An aspartate in a loop of the target, a YopX family protein from Fusobacterium, lay within reach of all three CDRs of the starting nanobody. Every structure and binding effect described here was computed, not measured.

Target sequence: MKYRVWDKVKRRFADNIVLDKDGDLIEFYQGTSDWTYLTPGECVDRYLISMCSLCKDEREQYIYEGDLVRIDSERPLYTVTYEEGKFLLQNDENAVLHDLFEFYPFQLKKVGNIYQN

Starting nanobody: QVQLQESGGGLVQAGGSLRLSCAASERLSSITKMGWFRQAPGREREFLAQINFSKNIIYYAESVKDRTTISRDNAKNTVYLEMNNLNADDTGIYFCAAYRASGFGISQFYNYWGQGTQVTVSS

Computed backbone of the complex, before any changes:
């Protein structure tokens, strides 16, 4: 399973936070072999988990939950969402959902993500 | 999807106790972990307690651990929060939350939340 962890406090993707099989977060301390489970209070309002679709865009970059993409270089912007094991592309102004797997990599351009905007 | 319904809120006398229930729409064995939070007006949401069914571990927030108990009843698909020695600072809306690995959307530590139950502590 491939994922990213967004740290809302530091406003960057964390490199020392690991997700376990139960959705709990483990923090590893830089320069040591020490680690600890974060308490639920530490996690709920700070860390967001961004799941990797294993699909790539036109530049061979992995597409993750929360990424913003364009299809076929057209103007509409889609947010990558993850629902019940499926990755979907959702535009803010309509109810139409695309299945991410309907598109080849050359059709998709990753232009940002919801965390940095 | 998991639906959560809190009950047991209301008016409680200072120094008294509360016992909240959170009924899940599914068996607790299909849920990884459940927790309780509260929010007072104008304040941030506060973690109180969690039970992790997969690890069989209970966590309590330090501020309340000496007067708080989380428990479960598998037959009723229900988790309970008991808190003793209440004071005015315990007034707020109490929320139940759950995590199941087959969640959706932007992943959060809990992917299902109840609507909350009001607890008001009077002197």
């Amino acid at each position: 399973m491939k994922y990213r962890v967004w740290d809302k406090v530091k406003r960057r993707f964390a490199d020392n936070i690991v997700l376990d099989k139960d959705g709990d977060l483990i923090e590893f301390y830089q320069g040591t072999s020490d680690w600890t489970y974060l308490t639920p209070g530490e996690c709920v309002d700070r860390y967001l988990i961004s799941m990797c679709s294993l699909c790539k865009d036109e530049r061979e970059q992995y597409i993750y939950e929360g990424d913003l993409v364009r299809i076929d270089s057209e103007r509409p912007l889609y947010t990558v969402t993850y629902e019940e094991g499926k990755f979907l592309l959702q535009n803010d102004e309509n109810a139409v959902l695309h299945d991410l797997f309907e598109f080849y990599p050359f059709q998709l351009k990753k232009v940002g993500n919801i965390y940095q905007n | 999807q998991v639906q959560l319904q809190e009950s047991g809120g209301g008016l409680v006398q200072a120094g008294g106790s509360l016992r909240l229930s959170c009924a899940a729409s599914e068996r607790l064995s299909s849920i990884t972990k459940m927790g309780w939070f509260r929010q007072a007006p104008g304040r941030e949401r506060e973690f109180l307690a969690q039970i992790n069914f997969s690890k069989n571990i209970i966590y309590y927030a330090e501020s309340v651990k000496d007067r708080t108990t989380i428990s479960r009843d598998n037959a009723k698909n229900t988790v309970y929060l008991e808190m003793n020695n209440l004071n005015a600072d315990d007034t707020g809306i109490y929320f139940c939350a759950a995590y199941r690995a087959s969640g959706f959307g932007i992943s959060q530590f809990y992917n299902y939340w109840g609507q909350g139950t009001q607890v008001t502590v009077s002197s």

With each chain numbered sequentially, rather than by an antibody scheme, that aspartate was target D22. Together with D20 and D24 it formed an acidic patch facing binder K33 and K55. Nearby, target P40, C43 and V44 offered a nonpolar helical surface to binder F109. Each variant was built on the best design so far, called the parent sequence.

## Variant 1: T32I+Y59K+F109L

T32I+Y59K+F109L seemed to diminish predicted affinity greatly. In the parent, binder T32 had rested against target D22, Y59 against target P40, and F109 against the helical surface. The variant could not be placed reliably on the target, so its contacts offered no explanation.

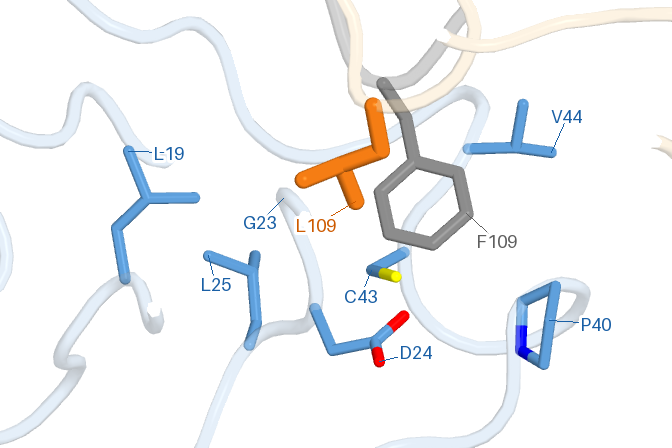
F109L near target P40, C43 and V44, with the old side chain gray, the new one orange and target residues blue. These views use one predicted model apiece and draw its polar contacts as dashes; some don't hold up in repeat predictions, and the text doesn't count them.

## Variant 2: N52S

N52S was classed as affinity-enhancing in the prediction and was carried forward. In CDR2, N52 had hydrogen-bonded to target D24, whereas the smaller serine made no lasting contact. Binder S54 also lost its hydrogen bond to target K21. These losses did not explain the gain.

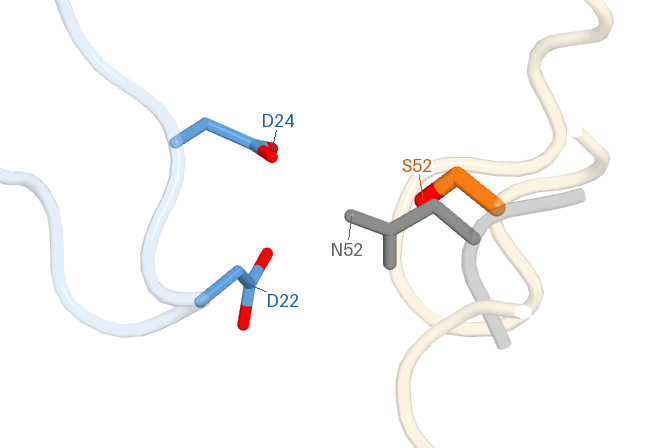
N52S beside target D22 and D24.

## Variant 3: F109M

The predicted affinity of F109M came out behind that of the parent sequence. The CDR3 phenylalanine had covered target G23, D24, P40, C43 and V44. Methionine kept the last two and reached target L25, but gave up the rest. A flexible chain probably filled this broad surface less well than a flat ring.

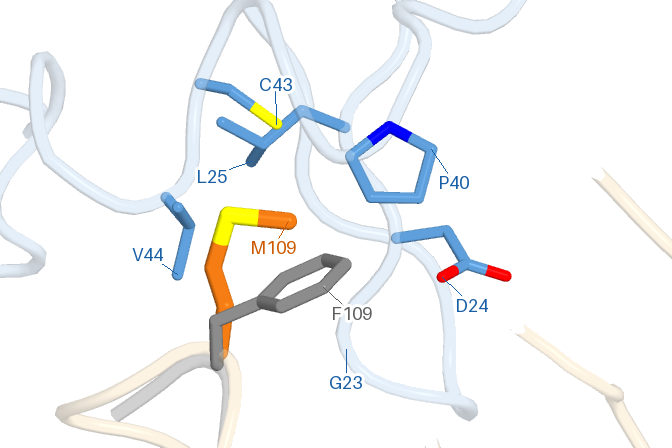
F109M among target G23, D24, L25, P40, C43 and V44.

## Variant 4: F109P

The modelled interface of F109P was likely worse than the parent's. Proline touched only target C43 and V44, and a new contact between binder F104 and target E84 did not make up the difference. Again, nonpolar character without the ring's reach appeared insufficient.

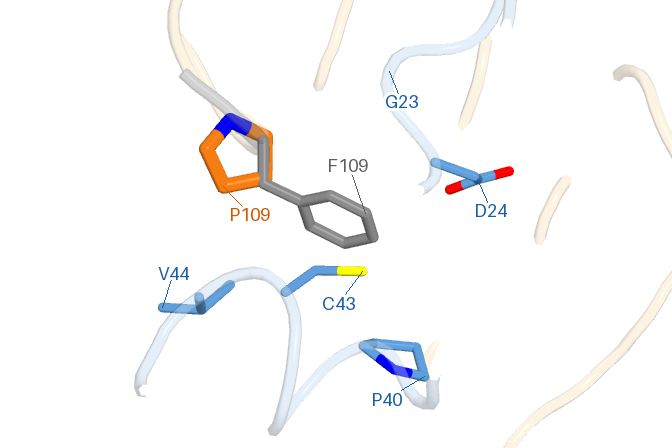
F109P with target G23, D24, P40, C43 and V44.

## Variant 5: Y59F+G105F+I106P

Y59F+G105F+I106P was worth a look, because it improved predicted binding, and it became the parent sequence. In CDR3, G105 had only grazed target M1, M51 and Y82, while phenylalanine packed against all three and target F87. P106 kept the isoleucine's contact with target L19 and exchanged target G23 for M1 and K21. In CDR2, position 59 moved from target P40 to Y37.

The pose shifted, and binder Q108 gained hydrogen bonds to the backbone of target Y47 and I49. Binder K33, F37 and R45 lost their respective contacts with target G23, V44 and D45. Filling a hydrophobic patch with F105 plausibly helped, though no mutation was tested alone.

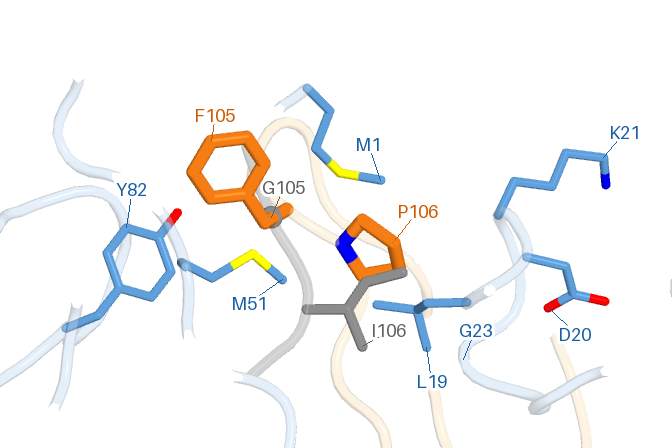
I106P and G105F near target M1, L19, K21, M51 and Y82.

## Variant 6: Q50W+P106Y+F109V

Relative to the parent sequence, Q50W+P106Y+F109V made the nanobody a far poorer predicted binder. Binder Q50 had contacted target P40, P106 had lain against target M1, L19 and K21, and F109 against target V44. No dependable pose emerged. Two bulky additions may have crowded the interface while valine removed a useful ring.

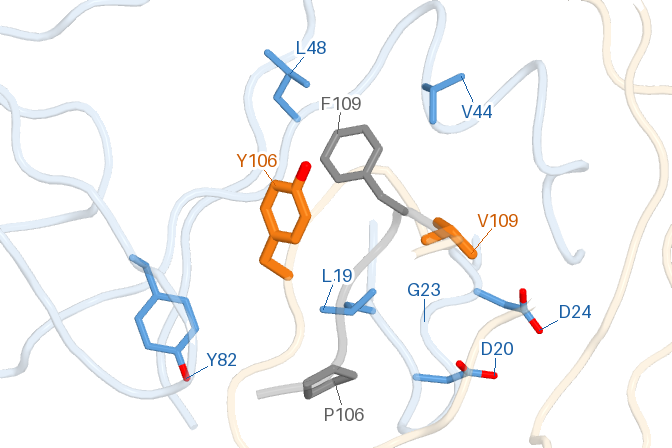
P106Y and F109V laid onto the earlier design's pose, near target L19, G23, V44 and Y82.

## Variant 7: F104H+F105I+P106H

F104H+F105I+P106H appeared to lower computed affinity sharply. H104 stayed against target E84 and G85, but the pose shifted. I105 took over the proline's former contacts and left target M51, Y82 and F87, while H106 met target Y82 and hydrogen-bonded to target E65. Binder Q108 lost its bonds to the target backbone. The ring and the rigid proline may have been holding CDR3 in a better arrangement.

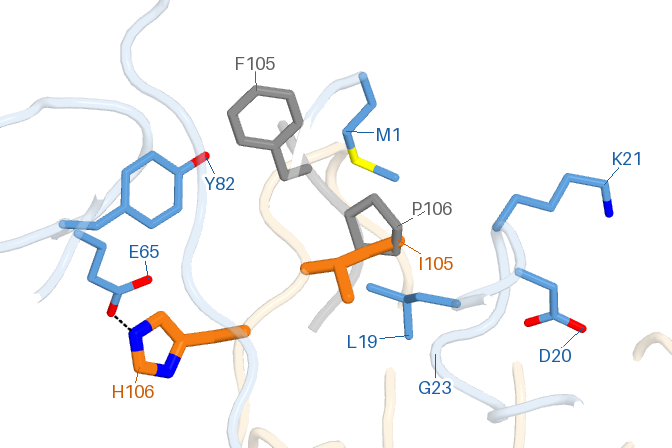
F105I and P106H with target M1, L19, K21, E65 and Y82.

## Variant 8: S54N+K55R+F104G

The prediction classed S54N+K55R+F104G as affinity-reducing. N54 preserved the hydrogen bond to target D22. K55 had formed salt bridges with all three aspartates of the acidic patch, whereas arginine bridged only target D20 and hydrogen-bonded to target Y37. G104 gave up the packing against target E84 and G85. Either poorer charge pairing or the missing ring could have contributed.

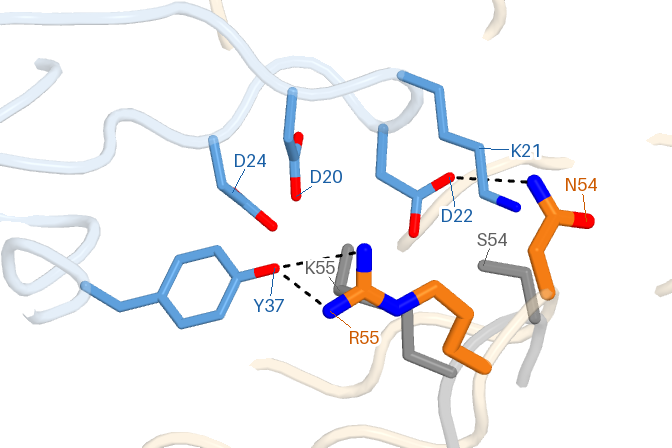
K55R and S54N facing target D20, D22, D24 and Y37.

## Variant 9: T32Y+K33Y+F109E

Set against the parent sequence, T32Y+K33Y+F109E came out far behind in predicted affinity. In CDR1, T32 had touched target D22 and K33 had paired with target D24. The variant had no trustworthy pose, but removing a positive charge beside the acidic patch and putting a carboxylate near target V44 were both plausible penalties.

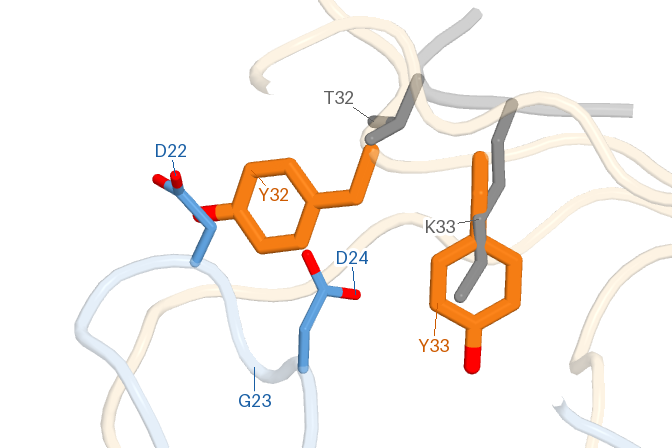
K33Y and T32Y beside target D22, G23 and D24.

## Variant 10: K33R+K55Y+F104H

For K33R+K55Y+F104H, the computed interface was likely much worse than the parent's. Both binder lysines had engaged the acidic patch, and F104 had lain against target E84 and G85. Arginine retained a charge in a different shape, while tyrosine removed one. Without a reliable placement, the cause remained uncertain.

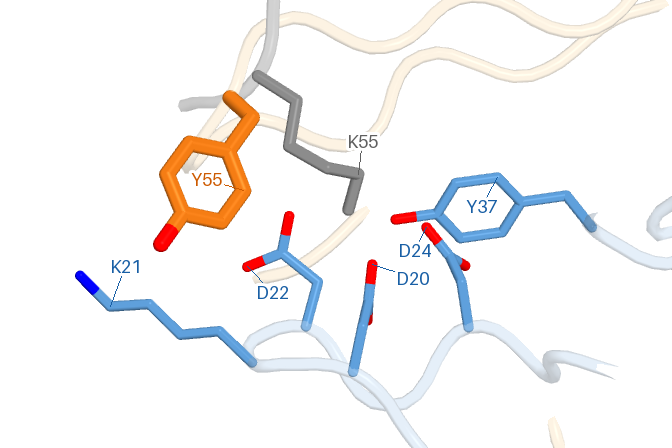
K55Y near target D20, D22, D24 and Y37.

## Variant 11: R100A+S102Y+Q108D

R100A+S102Y+Q108D merited attention, because it improved modelled binding, and all three CDR3 mutations were kept. Positions 100 and 102 had no persistent target contact before or after, and D108 lost the glutamine's backbone bonds to target Y47 and I49.

The pose shifted again, restoring the bond from binder K33 to target G23, the packing of framework F37 on target V44, and the salt bridge from framework R45 to target D45. Binder F105 stopped packing against target M51 and Y82. Any benefit was therefore probably indirect, arising from how the nanobody sat.

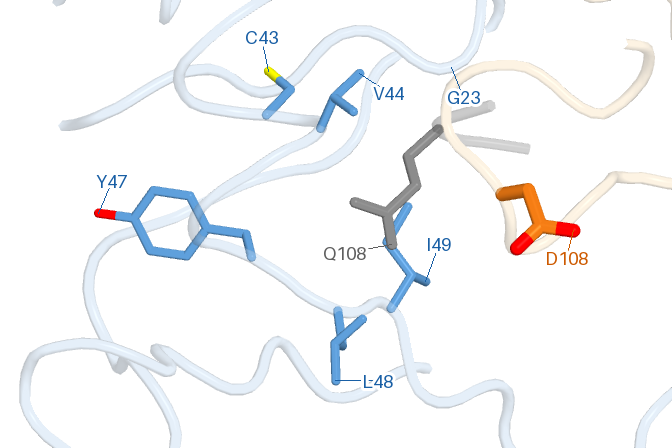
Q108D with target V44, Y47, L48 and I49.

## Variant 12: Y99V+F104T+F105Y

Compared with its parent, Y99V+F104T+F105Y was predicted to be a much poorer binder. Binder Y99 had covered target D22 and G23, F104 had covered target E84 and G85, and F105 had met target M1, L19 and K21. No convincing pose was found. Replacing two CDR3 rings with short, branched side chains may have removed too much packing surface.

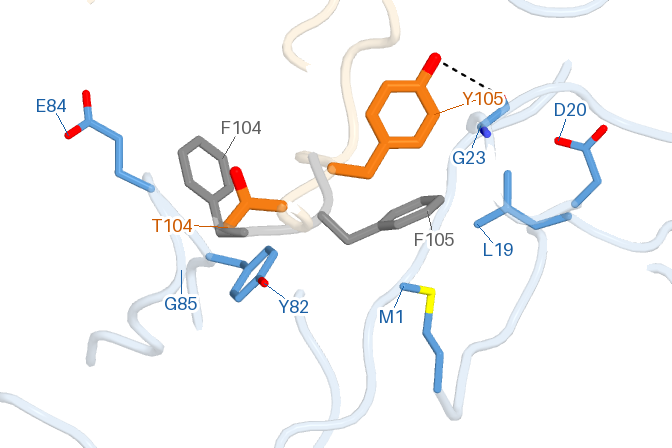
F105Y and F104T near target M1, L19, Y82, E84 and G85.

## Variant 13: Y99N

Y99N seemed to weaken predicted affinity. Tyrosine had lain across target D22 and G23, but asparagine only brushed D22. Glycine leaves the backbone exposed, so this part of the target probably suited a broad ring better than a short amide.

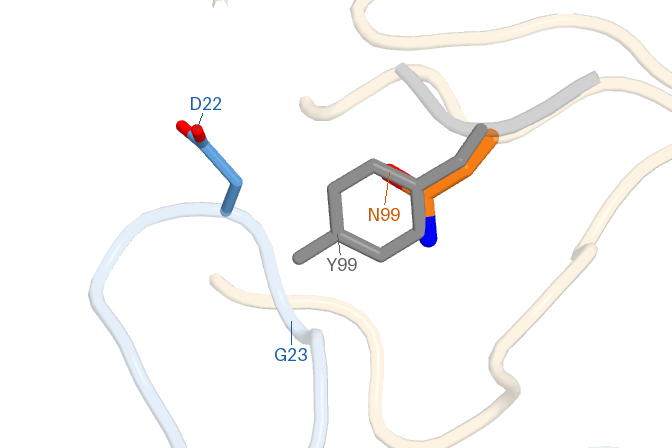
Y99N beside target D22 and G23.

## Variant 14: T32S+P106I+S107R

T32S+P106I+S107R was computed to be strongly affinity-reducing. S32 added a hydrogen bond to target D22, and I106 made only a glancing contact. R107 replaced the serine's hydrogen bond to target E65 with a salt bridge. However, binder R45 lost target D45, and F104 lost target E84 and G85. The local gains may have come at the cost of fit elsewhere.

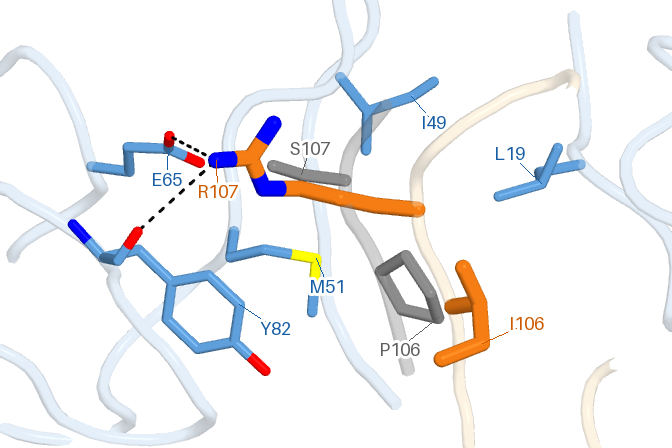
S107R and P106I among target L19, I49, M51, E65 and Y82.

## Variant 15: S54A+S107H+F109L

The expected affinity of S54A+S107H+F109L fell far behind that of the parent sequence. A54 lost the hydrogen bond to target D22, H107 kept a bond to target E65 but left target I49, and L109 touched target L25, C43 and V44. Binder F105 lost its backbone bond to target Y82, and binder E44 approached the like-charged target D45. Several penalties may have added up.

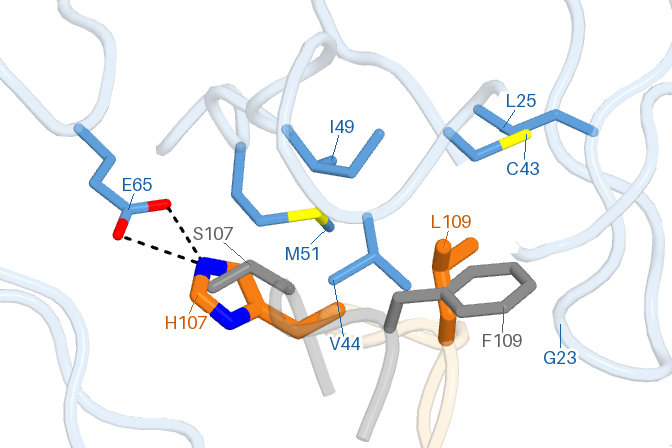
F109L and S107H with target L25, C43, V44, I49, M51 and E65.

## Variant 16: K55T+F104L+F105Y

The modelled interface of K55T+F104L+F105Y was likely about equal to that of the parent sequence, which was retained. T55 traded the lysine's salt bridges for hydrogen bonds to target D22. L104 moved to target Y82, and Y105 lay against target L19 and M51. Binder S107 lost its packing, but new hydrogen bonds from binder T32 and Q50 to the acidic patch may have compensated.

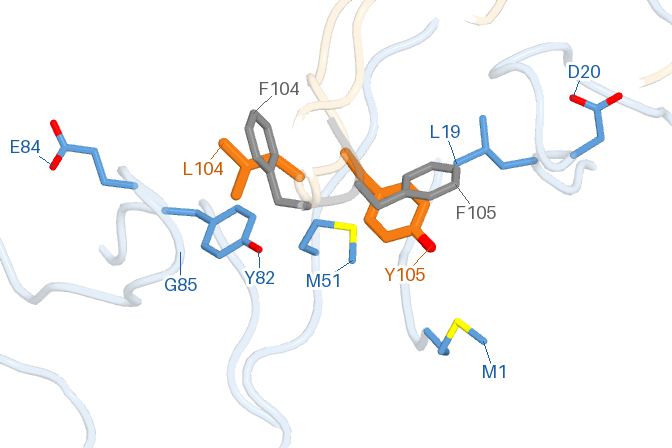
F105Y and F104L near target L19, M51, Y82, E84 and G85.

## Variant 17: F104E

F104E deserved a look, because it severely impaired predicted binding. Phenylalanine had rested on target E84 and G85, whereas glutamate found no stable partner, plausibly because target E84 repelled it. Neighbouring F105 lost its contacts with target K21 and Y82, and binder R45 lost its salt bridge.

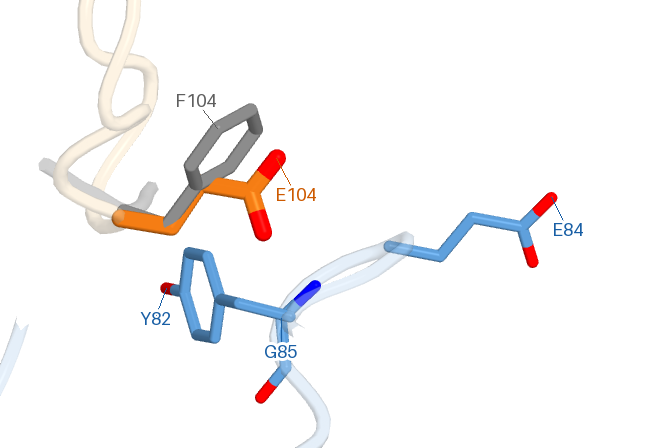
F104E beside target Y82, E84 and G85.

## What the predictions favored

The best design was variant 11, carrying N52S+Y59F+R100A+S102Y+G105F+I106P+Q108D. Its predicted binding was far better than that of the starting nanobody, with moderate confidence in the modelled interface.

Final sequence: QVQLQESGGGLVQAGGSLRLSCAASERLSSITKMGWFRQAPGREREFLAQISFSKNIIFYAESVKDRTTISRDNAKNTVYLEMNNLNADDTGIYFCAAYAAYGFFPSDFYNYWGQGTQVTVSS

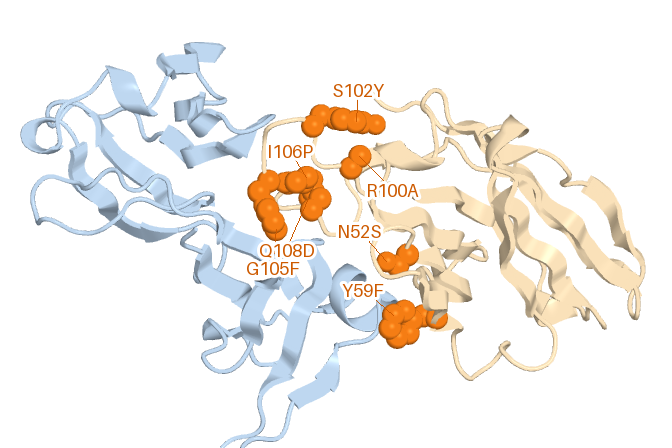
The whole final complex, with the target pale blue, the binder pale orange and side chains that differ from the start as orange spheres.

At the target's acidic patch, the predictions favored positive charges and hydrogen-bond donors, supplied by binder K33, S54 and K55, although K55 was replaceable in one combination. Serine was preferred to asparagine at binder position 52. Framework F37, R45 and F47, with CDR3 Y110, held the target's helical surface.

In CDR3, single mutations supported aromatic rings at 99 and 109, and phenylalanine over an acid at 104. Evidence for a ring at 105, proline at 106 and a small polar residue at 107 came only from combinations. The predictions argued against shrinking the rings at 99 and 109, placing negative charge beside target E84, and accepting a new local bond at the expense of contacts across the rest of the interface.